The target was the EKC/KEOPS complex subunit CGI121 from Candida glabrata.

Target sequence: MNFKIPQFPDFEISITAFENVTNSESIRSKVATLPYAFLDARMIYSQEQLYAALYRVLVEQNYNKLRTKTIHSEIMLCLSPTSNIGDAFKKFGIKEDSSTVICLHIKDRSDEPELPSLSSIVEGQEISLSKEFINQHRDIGMVGHVYKINGEMIENSTEDQVSSMIVNMIQLRGL

Starting minibinder sequence: MSKIEKLLKKAVKLMEEILKINSDNTSLSLKEMKKLIKKAKKMLKIPGGYSDKEYQKVYDKAISAFRDFFKELIKQ

The predicted pose of the binder on its target:
Amino acid sequence: MNFKIPQFPDFEISITAFENVTNSESIRSKVATLPYAFLDARMIYSQEQLYAALYRVLVEQNYNKLRTKTIHSEIMLCLSPTSNIGDAFKKFGIKEDSSTVICLHIKDRSDEPELPSLSSIVEGQEISLSKEFINQHRDIGMVGHVYKINGEMIENSTEDQVSSMIVNMIQLRGL
Amino acid sequence: MSKIEKLLKKAVKLMEEILKINSDNTSLSLKEMKKLIKKAKKMLKIPGGYSDKEYQKVYDKAISAFRDFFKELIKQ
Repeated sequence: MNFKIPQFPDFEISITAFENVTNSESIRSKVATLPYAFLDARMIYSQEQLYAALYRVLVEQNYNKLRTKTIHSEIMLCLSPTSNIGDAFKKFGIKEDSSTVICLHIKDRSDEPELPSLSSIVEGQEISLSKEFINQHRDIGMVGHVYKINGEMIENSTEDQVSSMIVNMIQLRGL
Repeated sequence: MSKIEKLLKKAVKLMEEILKINSDNTSLSLKEMKKLIKKAKKMLKIPGGYSDKEYQKVYDKAISAFRDFFKELIKQ
């Protein structure tokens, strides 16, 4: 799907989901040279989480404060509850065993470079990102571990409450 | 300053940043943030001037306003 964040009209965001991915090890070995971010879908709890991280990436880009090499690698850092870059890539990025993947591209509308085809990169079934896709593939245990939200708290909270806790950690990191 | 007072102060700073970037926008979540900033700044003027429960109530409203802001972005 393609969309813009109205506050950053020079950027267009593309999100493509993949199921049954068989070549995640190959993608992971090449990801640093690709104009994409590849996320492990198990770590995405909600659409609000993903949008909060994307919003923060564009804030950092706008103020020339990226801490990673590219706007795409910054997405993983912005998802992270901590400021450790390597840990963020390990926790949120595509893994050797990832079978469900979310691919992101942030296009600067003033810049029109040729983009390598996702069909040439990913061996898997392309699907639209949806709330149903996120709910089906998230690993609540992994998410809770990384964001330090214990299982009892998750069980006693609504989905909106858990999503708000995660969004809060993304937005307040480093303040 | 208590732990929840510190969290509320951070939440105010974040709401102010969002409003600065969204100065031409009058969405419901942004209007709520304006109200919460005014209330929270009054409460934070005197450290320890309110109970933790009172600070927590305003902080929880701020967290809901952040989530609502991103929900509004998703619907565009």

All structures, and the effects of all substitutions, were computed rather than measured.

## Trial 1: position 63

With glycine in place of Ile63, the binder's predicted grip was tighter than before. The starting design had no reliable placement on the target, whereas this variant set Gly63, in helix 3, lightly against target Ser164 and Asn168. Removing the branched side chain probably let the helices approach each other. This variant became the working design.

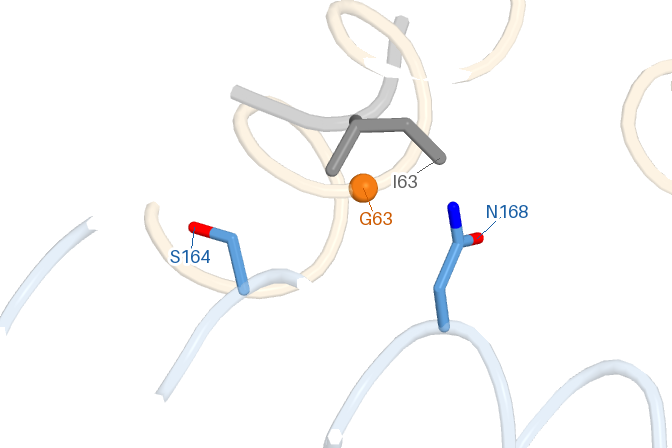
Glycine (orange) in place of Ile63 (gray), with target Ser164 and Asn168 (blue). The close-ups each come from a single predicted structure, whose polar contacts are dashed; only those that persist from model to model count as bonds in the text.

## Trial 2: position 74

Checked in silico, phenylalanine in place of Ile74 looked like an upgrade and was kept. Near the end of helix 3, isoleucine had rested on target Gln47, Glu48 and Tyr51. The ring met target Phe3, Ile5, Ile13, Tyr51 and Leu54, suggesting that it filled a hydrophobic pocket beyond isoleucine's reach.

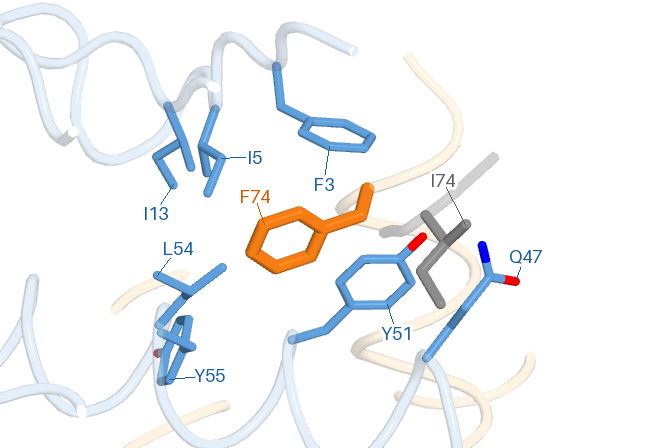
Phenylalanine in place of Ile74, with target Phe3, Ile5, Ile13, Tyr51 and Leu54.

## Trial 3: positions 14 and 74

With tyrosine in place of Leu14 and valine in place of Phe74, the modelled grip loosened, and neither was kept. Tyr14, in helix 1, added hydrogen bonds to target Arg56 and the target backbone, but Val74 reached only Tyr51 of the target pocket. The emptied pocket was a plausible cause, although the substitutions were not separated.

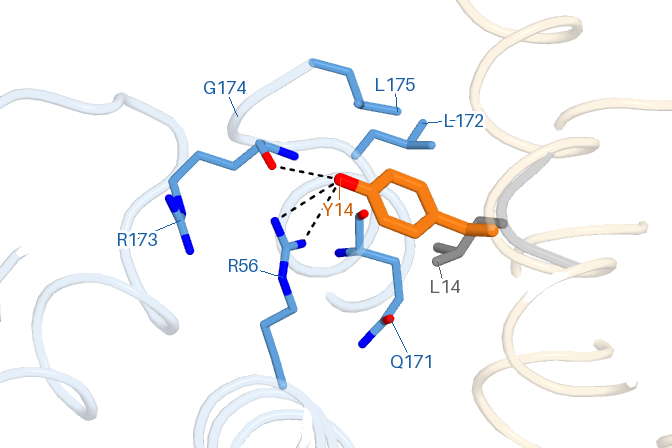
Tyrosine in place of Leu14, with target Arg56, Gln171, Leu172, Arg173 and Leu175.

## Trial 4: positions 18, 41, 59 and 67

Phenylalanine in place of both Ile18 and Tyr59, glutamate in place of Lys41 and lysine in place of Arg67 seemed to do nothing to predicted binding. The phenylalanines preserved the earlier contacts, and position 41, in helix 2, had no lasting contact either way. Lys67 retained arginine's charge and packing but lost the salt bridge to target Asp160 and the hydrogen bond to target Ser164. The working design stood.

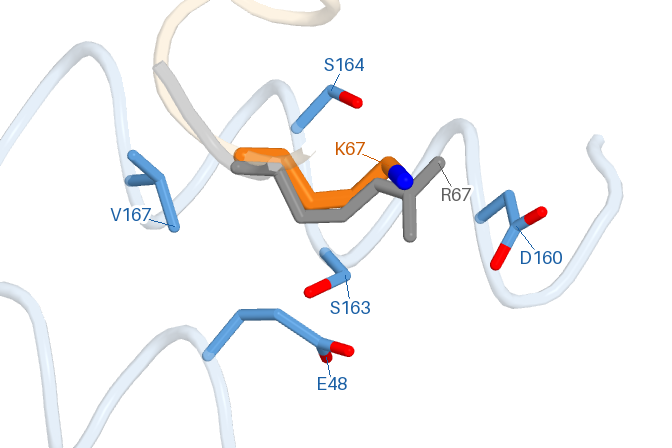
Lysine in place of Arg67, with target Glu48, Asp160, Ser163 and Ser164.

## Trial 5: position 67

Phenylalanine in place of Arg67 was computed to be slightly affinity-lowering and was set aside. The ring covered the same target residues, Glu48, Asp160, Ser163 and Ser164, without the salt bridge or hydrogen bond. Since the lysine variant had also lost these at no net cost, positive charge near this acidic patch may have mattered more than either bond.

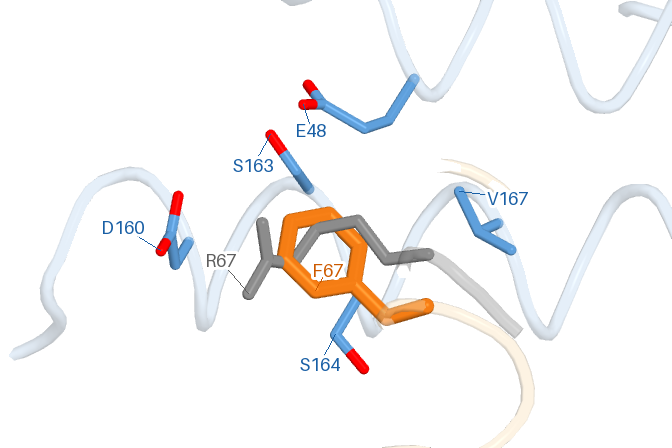
Phenylalanine in place of Arg67, with target Glu48, Asp160, Ser163 and Ser164.

## Trial 6: position 63

Glutamine in place of Gly63 greatly worsened predicted binding, so glycine stayed. The new side chain lay against target Asn168, which lost its hydrogen bonds to the binder backbone at positions 59 and 63. New hydrogen bonds elsewhere did not compensate. As with isoleucine, a side chain here appeared to obstruct close approach.

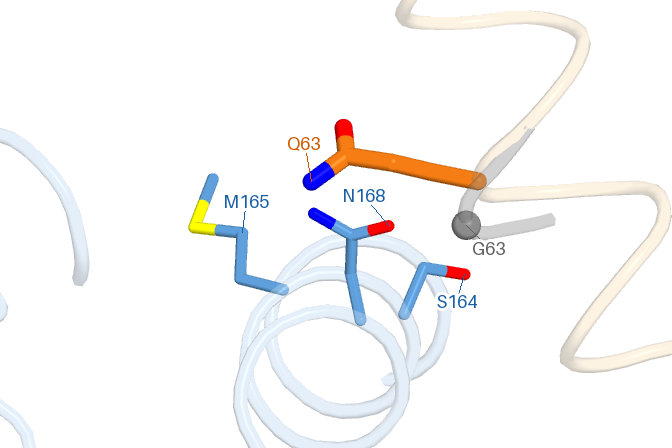
Glutamine in place of Gly63, with target Ser164, Met165 and Asn168.

## Trial 7: positions 22 and 74

With threonine in place of Asn22 and tryptophan in place of Phe74, the predicted grip was far looser than before, and both were discarded. Thr22, in helix 1, still hydrogen-bonded to target Gln7, and Trp74 touched the same pocket residues, so these contacts did not explain the drop. The larger ring may have shifted the binder, whose Gly63 lost its bond to target Asn168, but tryptophan was not tested alone.

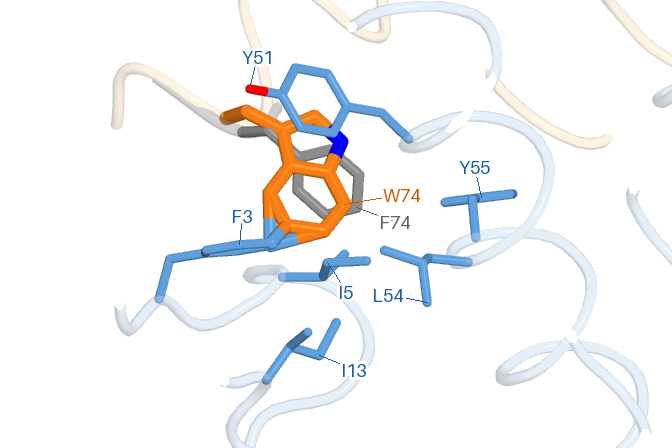
Tryptophan in place of Phe74, with target Phe3, Ile5, Ile13, Tyr51 and Leu54.

## Trial 8: position 22

In silico, serine in place of Asn22 looked like an even exchange and was not adopted. Serine gave up packing against target Gln7 but preserved the hydrogen bond, suggesting that a small polar residue sufficed beside this target loop.

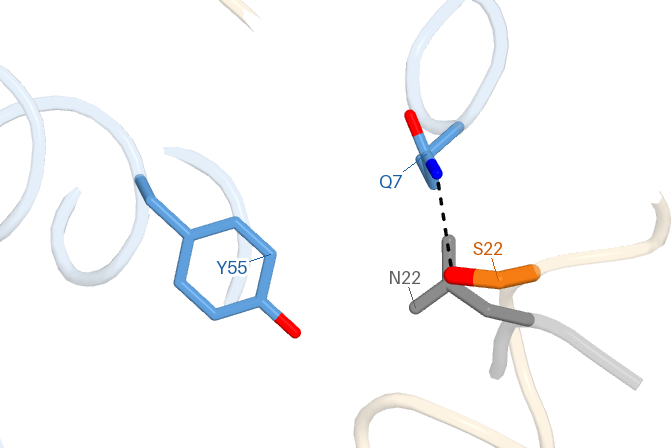
Serine in place of Asn22, with target Gln7 and Tyr55.

## Trial 9: positions 11 and 62

With glutamine in place of Ala11 and glycine in place of Ala62, the modelled grip tightened, and both entered the working design. Ala11, in helix 1, had only grazed target Leu172, whereas the longer glutamine hydrogen-bonded to target Asn168. Position 62 remained at the margin of that asparagine. The new bond offered a plausible explanation, though neither substitution was isolated.

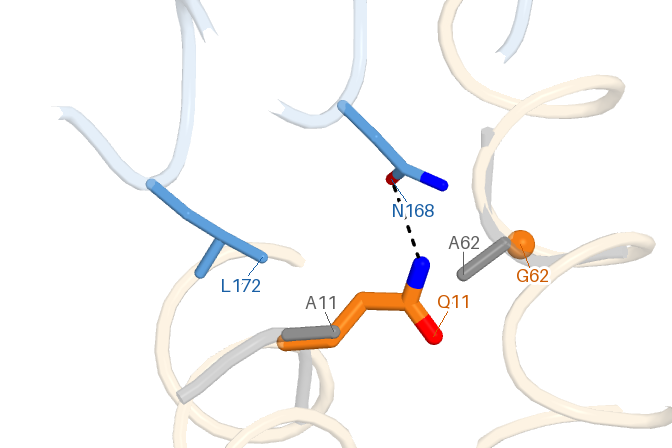
Glutamine in place of Ala11 and glycine in place of Ala62, with target Asn168 and Leu172.

## Trial 10: position 70

Leucine in place of Phe70 seemed to make no difference to predicted binding, and phenylalanine stayed. From helix 3, leucine lost target Gln171 but still met target Tyr51, Ala52, Tyr55 and Val167. This surface apparently needed hydrophobic bulk more than an aromatic ring.

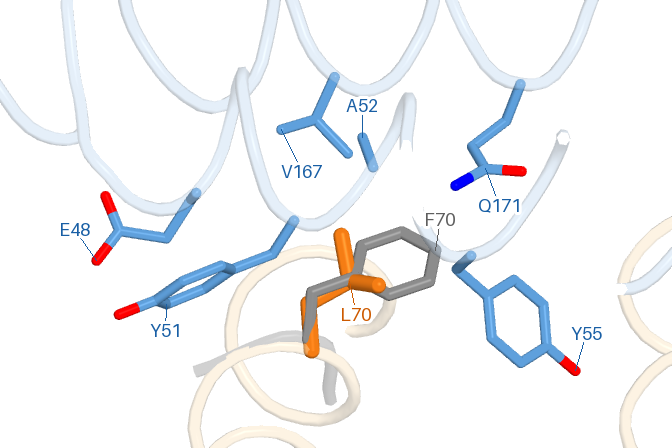
Leucine in place of Phe70, with target Tyr51, Ala52, Tyr55, Val167 and Gln171.

## Trial 11: positions 22, 64, 67 and 69

Serine in place of Asn22, asparagine in place of both Ser64 and Arg67, and tyrosine in place of Phe69 were together predicted to be affinity-lowering. Ser22 lost the hydrogen bonds to target Gln7 and Tyr55, and Asn67 lost the salt bridge to target Asp160. These losses may have outweighed new bonds from Asn64 and Asn67 to target Ser164 and Ser163, respectively. Tyr69 stayed against target Tyr55. None was retained.

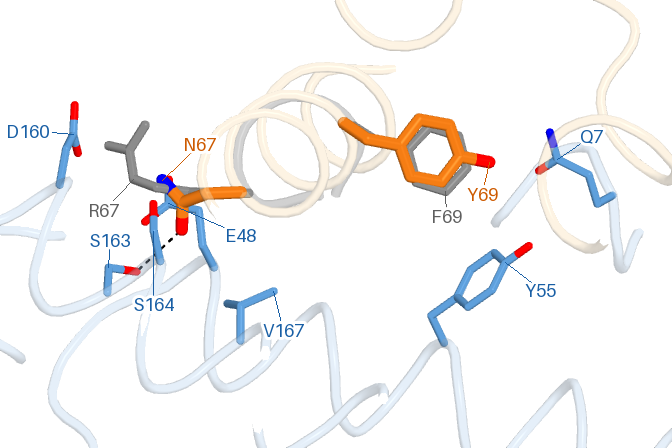
Asparagine in place of Arg67 and tyrosine in place of Phe69, with target Glu48, Tyr55, Asp160 and Ser163.

## Trial 12: positions 7 and 66

Glutamate in place of Leu7 and leucine in place of Phe66 improved predicted binding and were carried forward. Position 7 still only brushed target Leu172, while Leu66 gave up the ring's packing against target Val167 and Gln171. Binder Glu17 gained a hydrogen bond to target Tyr63, but the contacts did not clearly explain the gain.

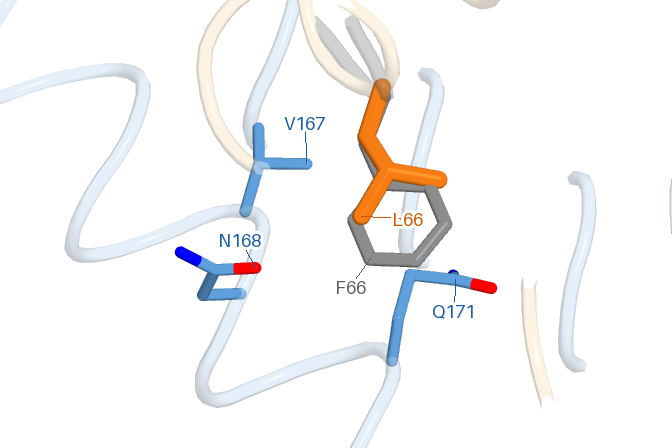
Leucine in place of Phe66, with target Val167, Asn168 and Gln171.

## Trial 13: positions 12, 63, 67 and 74

Lysine in place of both Val12 and Arg67, asparagine in place of Gly63 and isoleucine in place of Phe74 looked like a severe downgrade in silico. The binder could not be placed reliably, so no new contacts could be assigned. Earlier single substitutions pointed to crowding at position 63 and an underfilled pocket at position 74 as likely contributors. The working design was unchanged.

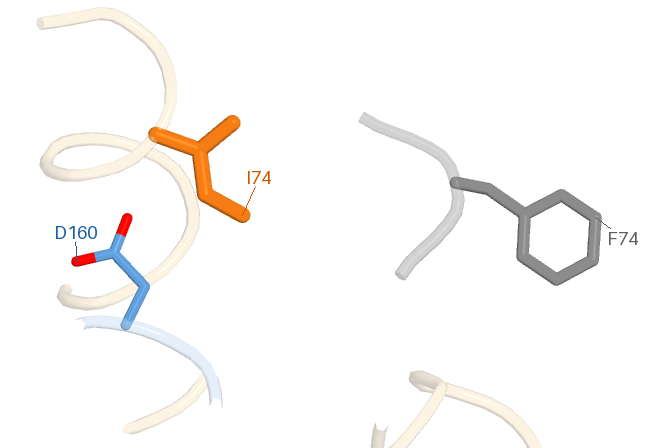
Isoleucine in place of Phe74, with the old binder laid onto the new pose and target Asp160 shown.

## Trial 14: positions 14, 22, 25 and 75

With valine in place of both Leu14 and Asn25, histidine in place of Asn22 and glutamate in place of Lys75, the predicted grip tightened, and all were kept. His22 preserved the hydrogen bonds to target Gln7 and Tyr55 and added packing against that tyrosine. Glu75 lay against and hydrogen-bonded to target Tyr51, whereas lysine had made no lasting contact. Val14 still met target Gln171 and Leu172, and Val25, in a loop, remained peripheral. Engaging the two tyrosines may have helped, but no substitution could be credited alone.

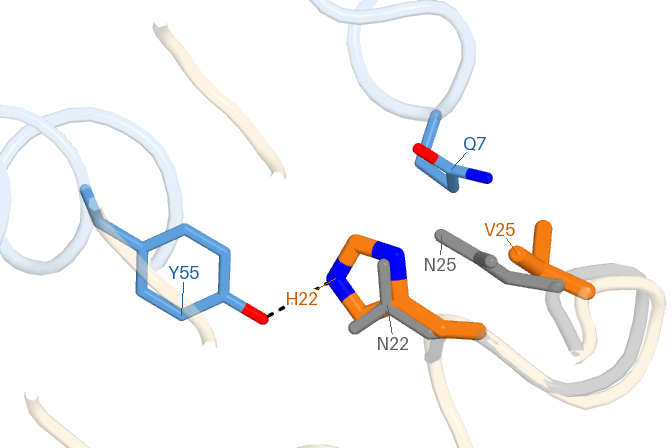
Histidine in place of Asn22 and valine in place of Asn25, with target Gln7 and Tyr55.

## What the predictions favored

The variant from trial 14 was the best overall, with predicted binding far better than that of the starting design. It carried the substitutions of trials 1, 2, 9, 12 and 14.

Final sequence: MSKIEKELKKQVKVMEEILKIHSDVTSLSLKEMKKLIKKAKKMLKIPGGYSDKEYQKVYDKGGSALRDFFKELFEQ

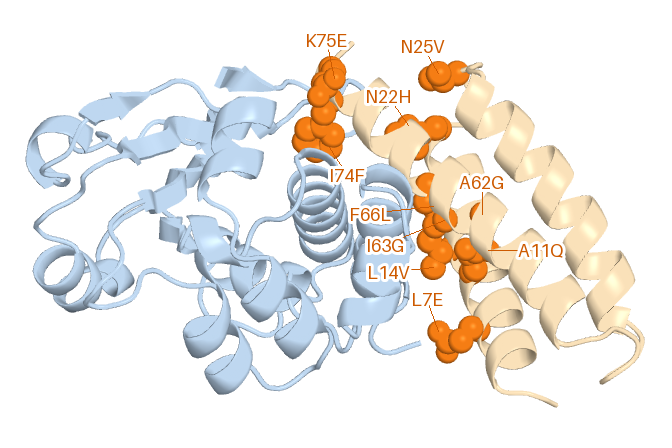
The final complex, with the target pale blue, the binder pale orange and side chains that differ from the start as orange spheres.

The predictions favored a binder anchored through helix 3, most clearly by glycine at position 63, opposite target Ser164 and Asn168, and phenylalanine at 74, in the target's hydrophobic pocket. Position 70 accepted phenylalanine or leucine, and 67 appeared to prefer a long, positively charged side chain near target Glu48 and Asp160.

Helix 1 supplied hydrophobic contacts from position 14 to target Leu172 and from 18 to target Tyr55. Hydrogen-bonding side chains at 11, 22 and 75 were also favored, though only in combination with other substitutions. The predictions argued against a side chain at 63, against aliphatic residues and possibly tryptophan at 74, and more mildly against losing the charge at 67.